The target was methylmalonyl-CoA epimerase from an Acidobacteriota bacterium.

Target sequence: MIRALDHVAVAVRRMEERLAFWETLGLRCAETRQVASEGVKVGFLPVAGVRLELLEPTGADSPVAKFLGRRGEGIHHLCLRVDSVAAAVRDLERRGVRIVGGIRDGADGAPITFLHPRDAGGVLIELTEAPAPASGSPQGTRRLAKP

Starting antibody Fv, with its heavy (HC) and light (LC) chains each numbered sequentially: VH: QVQLQESGPGLVAPSQSLSITCTVSGFSLSLHGVNWVRQPPGKGLEWLGMILSGGITGYNSALKSRLSISKDNSKSQVFLKMNSLHTDDTARYYCAREFYESFAYWGQGTTVTVSS VL: DIVLTQSPASLSASVGETVTITCRASGNIGTNLAWYQQKQGKSPQLLVYYASILVDGVPSRFSGSGSGTQYSLKINSLQPDDFGSYYCQHDDWTTTFGGGTKLEIK

The predicted pose of the binder on its target:
Amino acid sequence: MIRALDHVAVAVRRMEERLAFWETLGLRCAETRQVASEGVKVGFLPVAGVRLELLEPTGADSPVAKFLGRRGEGIHHLCLRVDSVAAAVRDLERRGVRIVGGIRDGADGAPITFLHPRDAGGVLIELTEAPAPASGSPQGTRRLAKP
Amino acid sequence: QVQLQESGPGLVAPSQSLSITCTVSGFSLSLHGVNWVRQPPGKGLEWLGMILSGGITGYNSALKSRLSISKDNSKSQVFLKMNSLHTDDTARYYCAREFYESFAYWGQGTTVTVSS
Amino acid sequence: DIVLTQSPASLSASVGETVTITCRASGNIGTNLAWYQQKQGKSPQLLVYYASILVDGVPSRFSGSGSGTQYSLKINSLQPDDFGSYYCQHDDWTTTFGGGTKLEIK
């Protein structure tokens, strides 16, 4: 079912300040992307075939701004890659795992869903699958799933 | 659109110093690192060094004693300085933006000739 | 310090042929290897990063493969526009390039 850890998303107040810290650990920003529809700026930091994503809100209405107001900076969510989100949802619901918000298209067109954080001890978990036309490498970049 | 453009002196005498400016647009130097690469006429690519978004620098160990890389984020400029020039420093000098441990965006380069 | 050794240093081929260029690393670098094309008088252009990921817009007749210490760039069905020099590159805080491979029309 689970094929990989796709990314860890971290809510940050100022990406520039947080990037300086991550650079002291030897990580580097591979790319940035502004996602106006979700009110975030995203910095992509590869870590041995997994991606760290720094999420900076671009406005007060951003879900990331709300997260920052309630919890401060920190891990926003984990994203796990599956072969099929639809199949994973059916199997997980049969096993009693609560799915939140149904299945919907992620920002890069791949299906996504969320697992209720109470089932994971307070951790927000996203499931995604690779877009059908994209072929990934064993390591490297997938298109960003939007927060 | 990401663009980088090098500006240098063209002709420099041996034993003097080289200064090259990389002017960037379409991205922020506070979020992206920049690298310097040179290519002598008819020869391969040689990495010189880098400056990361937070200001950390790294240099080619063979050239480190002669190199200095700095930047001004507000002017969107990265600076390469090389001291004690030799005729072997004749090359085309490029700046390039980092992309997943590689260089996807390059300037067109500027040629520097070291000759008396 | 990692050294990249490209082979062959030069290669002649005809339009329509398939060629393979190799890059050998002096130590294990995993998949952390990139390939560039440079046409005469132009800046290098990134073709492949992380050994096998093709840059958007690069023709699918290009492919990269390898891991550990051995890497290949394969060009299927050569086109006139593919002739030029090719470089491999590794980045581990500092960067090194291979010596290059010149691909010439036969």
């Amino acid at each position: 079912m689970i094929r990989a850890l796709d990314h860890v998303a971290v809510a940050v107040r100022r990406m520039e300040e947080r990037l300086a810290f991550w650079e002291t650990l030897g990580l580097r920003c591979a790319e940035t992307r502004q996602v106006a529809s979700e009110g975030v700026k995203v910095g992509f930091l590869p870590v041995a075939g997994v991606r760290l994503e720094l999420l900076e809100p671009t406005g007060a209405d951003s879900p990331v701004a709300k997260f920052l107001g309630r919890r401060g900076e920190g891990i926003h969510h984990l994203c796990l890659r599956v072969d099929s989100v639809a199949a994973a949802v059916r199997d997980l619901e049969r096993r009693g795992v609560r799915i939140v918000g149904g299945i919907r298209d992620g920002a890069d067109g791949a299906p996504i869903t969320f697992l209720h954080p109470r089932d994971a001890g307070g951790v927000l978990i996203e499931l995604t699958e690779a877009p059908a036309p994209a072929s990934g490498s064993p390591q490297g970049t997938r298109r960003l799933a939007k927060p | 659109q990401v663009q980088l453009q090098e500006s240098g002196p063209g002709l420099v005498a041996p034993s003097q110093s080289l200064s090259i400016t990389c002017t960037v647009s379409g991205f922020s130097l506070s979020l992206h690192g920049v690298n310097w690469v040179r290519q002598p006429p008819g020869k391969g690519l040689e990495w010189l060094g880098m400056i990361l978004s937070g200001g950390i620098t790294g240099y080619n160990s063979a050239l480190k004693s002669r190199l200095s890389i700095s930047k001004d984020n507000s002017k969107s400029q990265v600076f390469l300085k090389m001291n004690s020039l030799h005729t072997d420093d004749t090359a085309r000098y490029y700046c390039a933006r980092e992309f997943y441990e590689s260089f996807a965006y390059w300037g067109q380069g500027t040629t520097v000739t070291v000759s008396s | 310090d990692i050294v990249l050794t490209q082979s062959p240093a030069s290669l002649s081929a005809s339009v329509g042929e398939t060629v393979t260029i190799t890059c050998r690393a002096s130590g294990n670098i995993g998949t952390n290897l990139a390939w560039y094309q440079q046409k005469q008088g132009k800046s290098p252009q990134l073709l492949v990063y992380y050994a096998s990921i093709l840059v958007d817009g690069v023709p699918s007749r290009f492919s990269g493969s390898g891991s550990g210490t051995q890497y290949s760039l394969k060009i299927n069905s050569l086109q006139p526009d593919d002739f030029g020099s090719y470089y491999c590159q590794h980045d581990d805080w500092t960067t090194t390039f291979g010596g290059g491979t010149k691909l010439e029309i036969k």

All structures and binding outcomes here were predicted by computer rather than measured.

## Variant 1: HC 52

Glutamate in place of HC Leu52 sharply reduced predicted binding. Leucine had rested against target Glu23 and Arg28, and the variant yielded no reliable pose. A negative charge beside Glu23 was plausibly the problem. The starting design remained the template, the best design so far and the base for the next mutation.

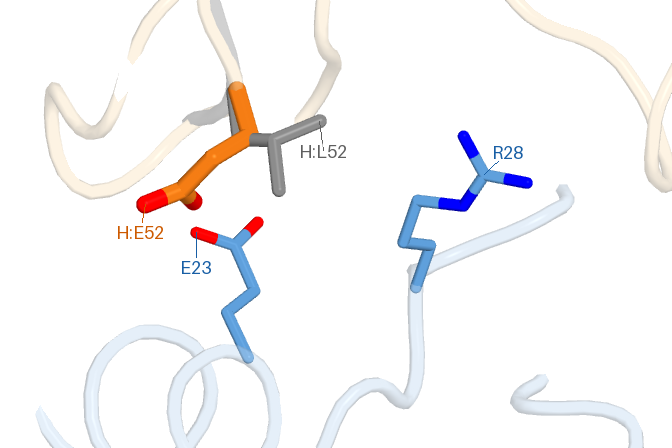
Glutamate in place of HC Leu52, overlaid on the earlier pose near target Glu23 and Arg28, with the old side chain gray, the new one orange and target residues blue. Throughout, dashed lines are the polar contacts of just the one model drawn; the text counts only contacts that most of the models share.

## Variant 2: HC 100

With lysine in place of HC Tyr100, predicted binding was greatly reduced. The tyrosine ring had covered target Ala30, Glu31 and Pro46. No trustworthy pose emerged, but a thin, charged chain was probably a poor substitute on this partly nonpolar patch.

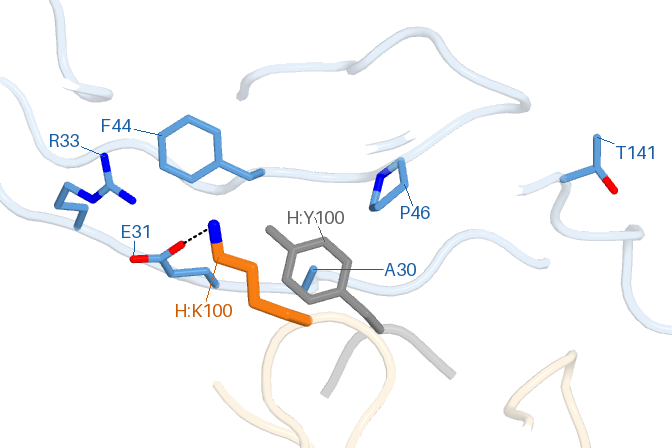
Lysine in place of HC Tyr100, with target Ala30, Glu31, Phe44 and Pro46.

## Variant 3: HC 100

Tryptophan in place of HC Tyr100 improved predicted binding. The larger ring kept tyrosine's contacts and also reached target Phe44, Arg51 and Ala134, suggesting that the patch rewarded broad aromatic coverage. The pose shifted, and LC Asp56 gained a hydrogen bond to target Thr141. This became the template.

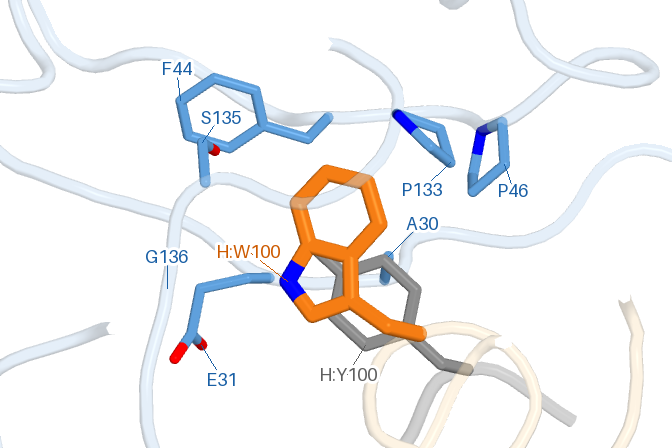
Tryptophan in place of HC Tyr100, with target Ala30, Glu31, Phe44 and Pro46.

## Variant 4: HC 31 and LC 56

Phenylalanine in place of HC Leu31, together with glycine in place of LC Asp56, reduced predicted binding. Phenylalanine retained leucine's contacts with target Met15, Glu16, Leu19 and Thr32 and added Lys41. Glycine gave up aspartate's hydrogen bonds to target Thr141, and HC Trp100 lost touch with target Arg51. Either mutation could have been responsible, and neither was kept.

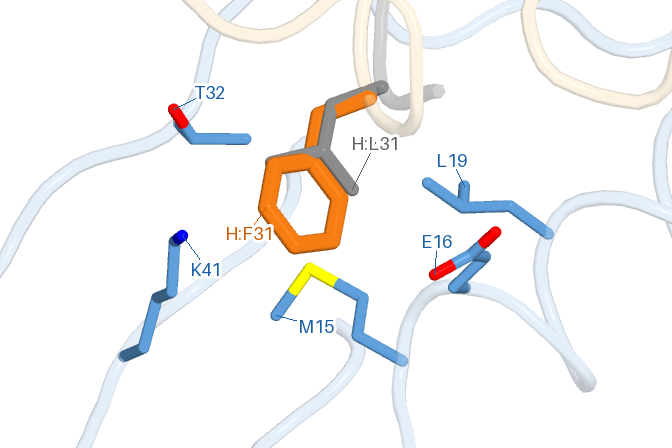
Phenylalanine in place of HC Leu31, with target Met15, Glu16, Leu19, Thr32 and Lys41.

## Variant 5: LC 91

Predicted binding improved with serine in place of LC Asp91. A salt bridge to target Arg28 gave way to a glancing contact, and the bond between LC Asp56 and target Thr141 disappeared, so the contacts did not explain the gain. With HC Glu98 and Glu101 also paired to Arg28 at the start, another acid may have been surplus. Serine was carried forward.

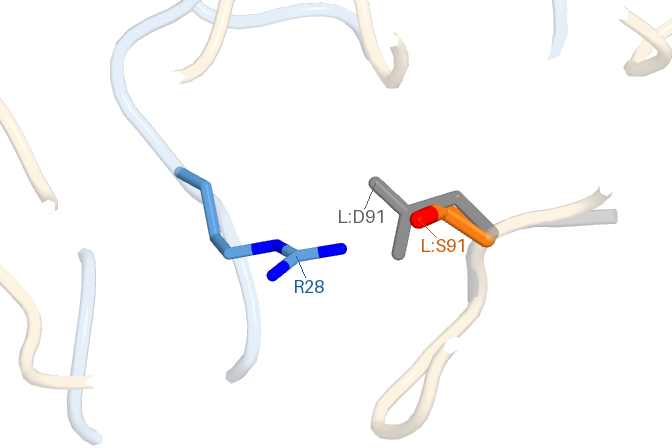
Serine in place of LC Asp91, with target Arg28.

## Variant 6: HC 32

Tyrosine in place of HC His32 left predicted binding essentially unchanged. Like histidine, it lay against target Glu31 and Thr32 and hydrogen-bonded to Thr32, adding a bond to that residue's backbone. In the shifted pose, HC Trp100 bonded to target Glu31, but HC Arg97 lost its salt bridge there and HC Glu98 stopped packing against target Arg28. Gains and losses apparently cancelled, and the template stood.

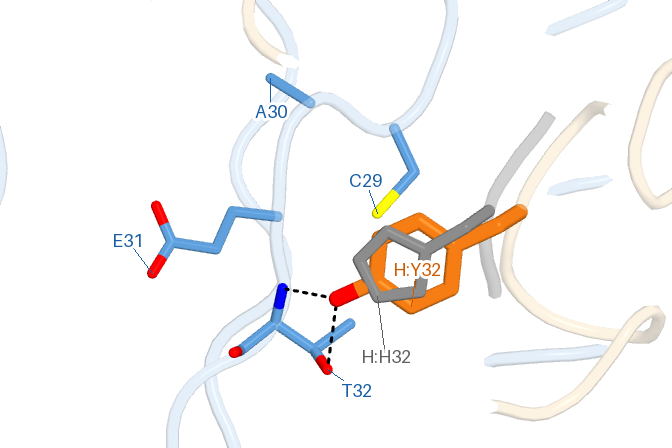
Tyrosine in place of HC His32, with target Glu31 and Thr32.

## Variant 7: HC 98

Glutamine in place of HC Glu98 reduced predicted binding. Close packing and a salt bridge with target Arg28 dwindled to a hydrogen bond, although HC Tyr105 gained a bond to the backbone of target Pro138. Since the two side chains are similar in size, the charge probably mattered here, and glutamate stayed.

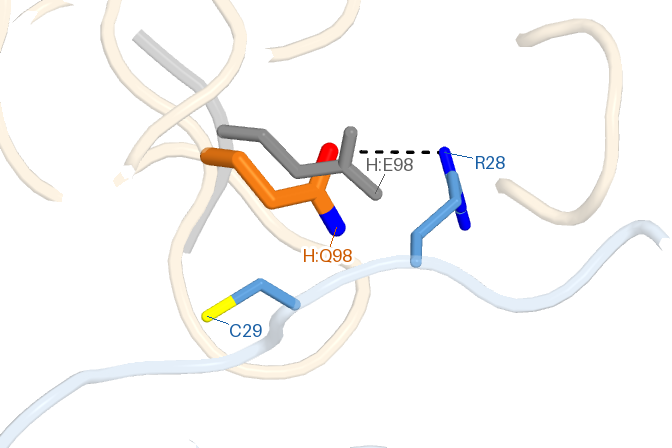
Glutamine in place of HC Glu98, with target Arg28 and Cys29.

## Variant 8: HC 52 and HC 99

Predicted binding was about the same with phenylalanine in place of HC Leu52 and threonine in place of HC Phe99. The new ring met target Glu23 and Arg28 as leucine had, while position 99 traded target Pro138 for Leu144. HC Trp100 bonded to target Glu31, but HC His32 let go of target Thr32 and HC Arg97 lost its salt bridge. Position 52 seemed to tolerate another hydrophobic residue, though the pair was not adopted.

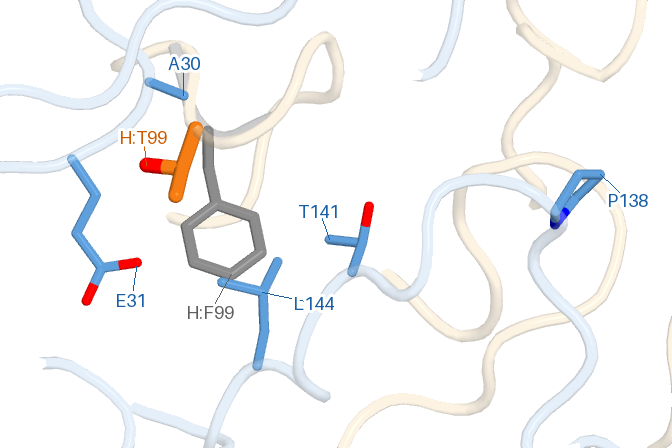
Threonine in place of HC Phe99, with target Pro138, Thr141 and Leu144.

## Variant 9: LC 50 and LC 54

Combining tryptophan in place of LC Tyr50 with isoleucine in place of LC Leu54 reduced predicted binding. The pose moved, and position 50 switched from target Ala134 to Pro46. Isoleucine only brushed target Gly136 and Arg142, where leucine had made no lasting contact. Tryptophan may have crowded HC Trp100, which also used target Pro46, but the mutations were not tested separately. Both were dropped.

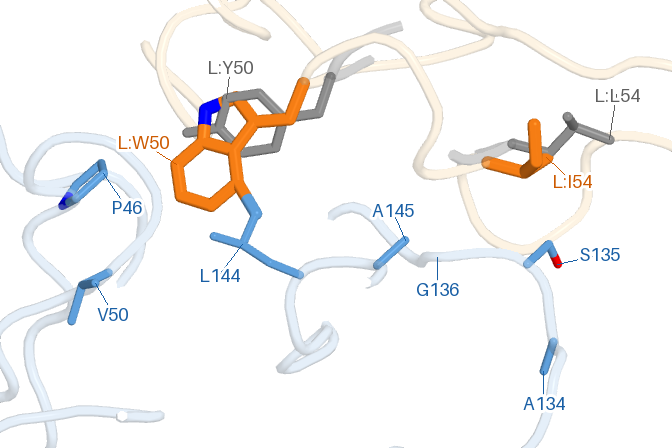
Tryptophan in place of LC Tyr50 and isoleucine in place of LC Leu54, with target Pro46, Ala134 and Gly136.

## Variant 10: HC 30 and HC 53

Asparagine in place of HC Ser30 plus alanine in place of HC Ser53 left predicted binding roughly unchanged. Asparagine still touched target Glu16 but without serine's hydrogen bond. Alanine lost the side-chain bond to target Glu23, kept the backbone one and picked up target Leu19. Neither hydroxyl looked essential, and the template was retained.

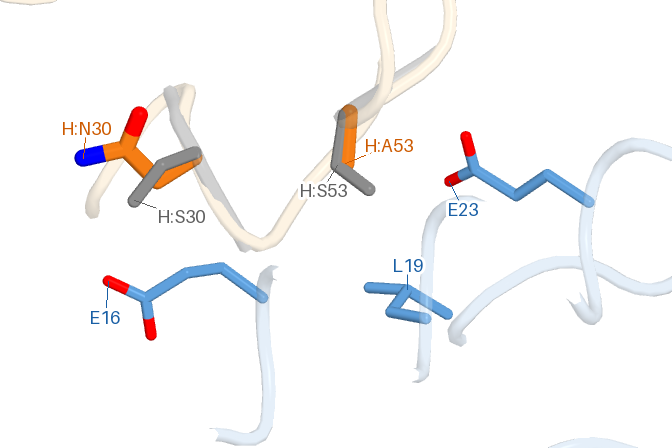
Asparagine in place of HC Ser30 and alanine in place of HC Ser53, with target Glu16, Leu19 and Glu23.

## Variant 11: HC 32 and LC 93

Tyrosine in place of HC His32, now with glutamine in place of LC Trp93, improved predicted binding. Tyrosine again added a bond to the backbone of target Thr32, and HC Trp100 again replaced HC Arg97 as a polar partner of target Glu31. Where tryptophan had simply leaned on target Gly26, glutamine hydrogen-bonded to its backbone. Because tyrosine alone had been neutral, the gain likely came from glutamine or the combination. Both entered the template.

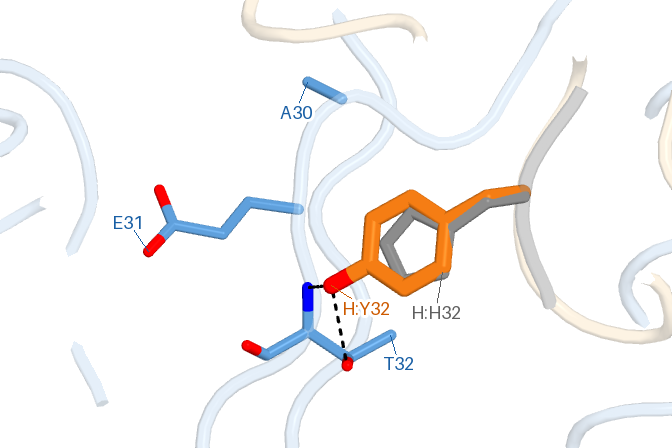
Tyrosine in place of HC His32, with target Ala30, Glu31 and Thr32.

## Variant 12: HC 53

Leucine in place of HC Ser53 greatly reduced predicted binding. It kept the backbone bond to target Glu23, lost the side-chain bond and pressed against target Leu19, Ala20 and Glu23. The pose shifted, and HC Glu98 no longer packed against target Arg28. Since alanine had been tolerated, bulk against this helix was the likelier cause than the missing hydroxyl. Serine stayed.

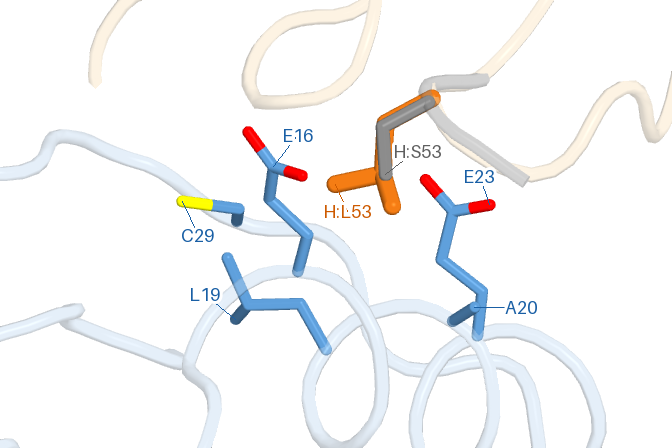
Leucine in place of HC Ser53, with target Leu19, Ala20 and Glu23.

## Variant 13: HC 31

With isoleucine in place of HC Leu31, predicted binding improved. In the template, leucine touched target Met15, Glu16 and Thr32. Isoleucine exchanged Thr32 for Leu19 and Cys29, while HC Tyr32 also stopped packing against target Thr32. Branching nearer the backbone perhaps fitted this hydrophobic spot better. This became the template.

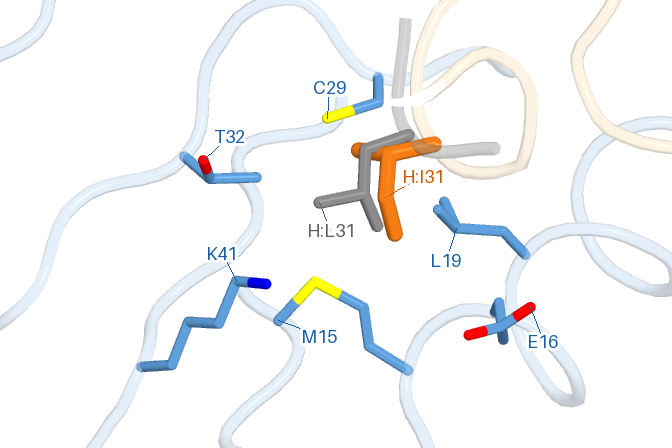
Isoleucine in place of HC Leu31, with target Met15, Glu16, Leu19 and Cys29.

## Variant 14: HC 53

Tyrosine in place of HC Ser53 left predicted binding much reduced. It lost serine's bond to the target Glu23 side chain, yet bonded to the backbone of target Leu19, Glu23 and Leu27 and reached Arg28 and Cys29. The pose shifted, bringing other new contacts but separating HC Ile31 from target Met15 and HC Ile56 from target Thr24. As with leucine, bulk apparently displaced the binder, and the mutation was discarded.

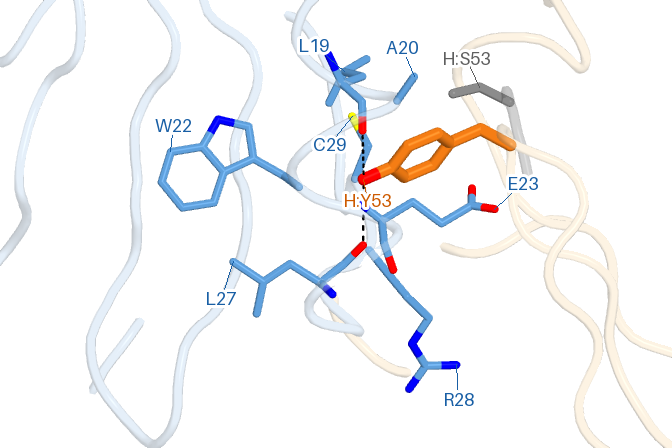
Tyrosine in place of HC Ser53, with target Leu19, Glu23, Leu27, Arg28 and Cys29.

## The resulting design

The best design was variant 13, carrying HC Ile31, Tyr32 and Trp100 with LC Ser91 and Gln93. Its predicted binding was greatly improved over the start, with a confidently modelled interface in which LC Ser91 and the backbone of LC Asp92 both hydrogen-bonded to target Arg28.

Final sequence: VH: QVQLQESGPGLVAPSQSLSITCTVSGFSLSIYGVNWVRQPPGKGLEWLGMILSGGITGYNSALKSRLSISKDNSKSQVFLKMNSLHTDDTARYYCAREFWESFAYWGQGTTVTVSS VL: DIVLTQSPASLSASVGETVTITCRASGNIGTNLAWYQQKQGKSPQLLVYYASILVDGVPSRFSGSGSGTQYSLKINSLQPDDFGSYYCQHSDQTTTFGGGTKLEIK

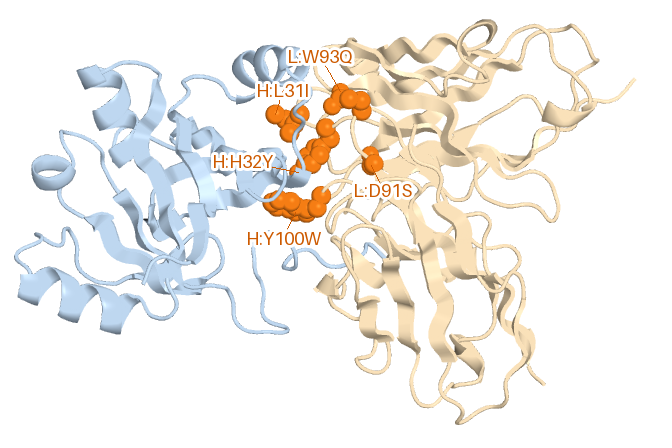
The whole final complex, with the target pale blue, the binder pale orange and side chains that differ from the start as orange spheres.

The predictions favored a large aromatic at HC 100 over target Ala30, Phe44 and Pro46, and isoleucine at HC 31 against target Met15 and Leu19. Target Arg28 was best served by an acid at HC 98 and a small, neutral polar residue at LC 91. Glutamine at LC 93, paired with tyrosine at HC 32, suited the backbone of target Gly26 and Thr32, respectively. Beside target Glu23, the predictions preferred a hydrophobic residue at HC 52 and a small one at HC 53. They most strongly disfavored glutamate at HC 52, lysine at HC 100 and bulk at HC 53, even when that bulk added contacts.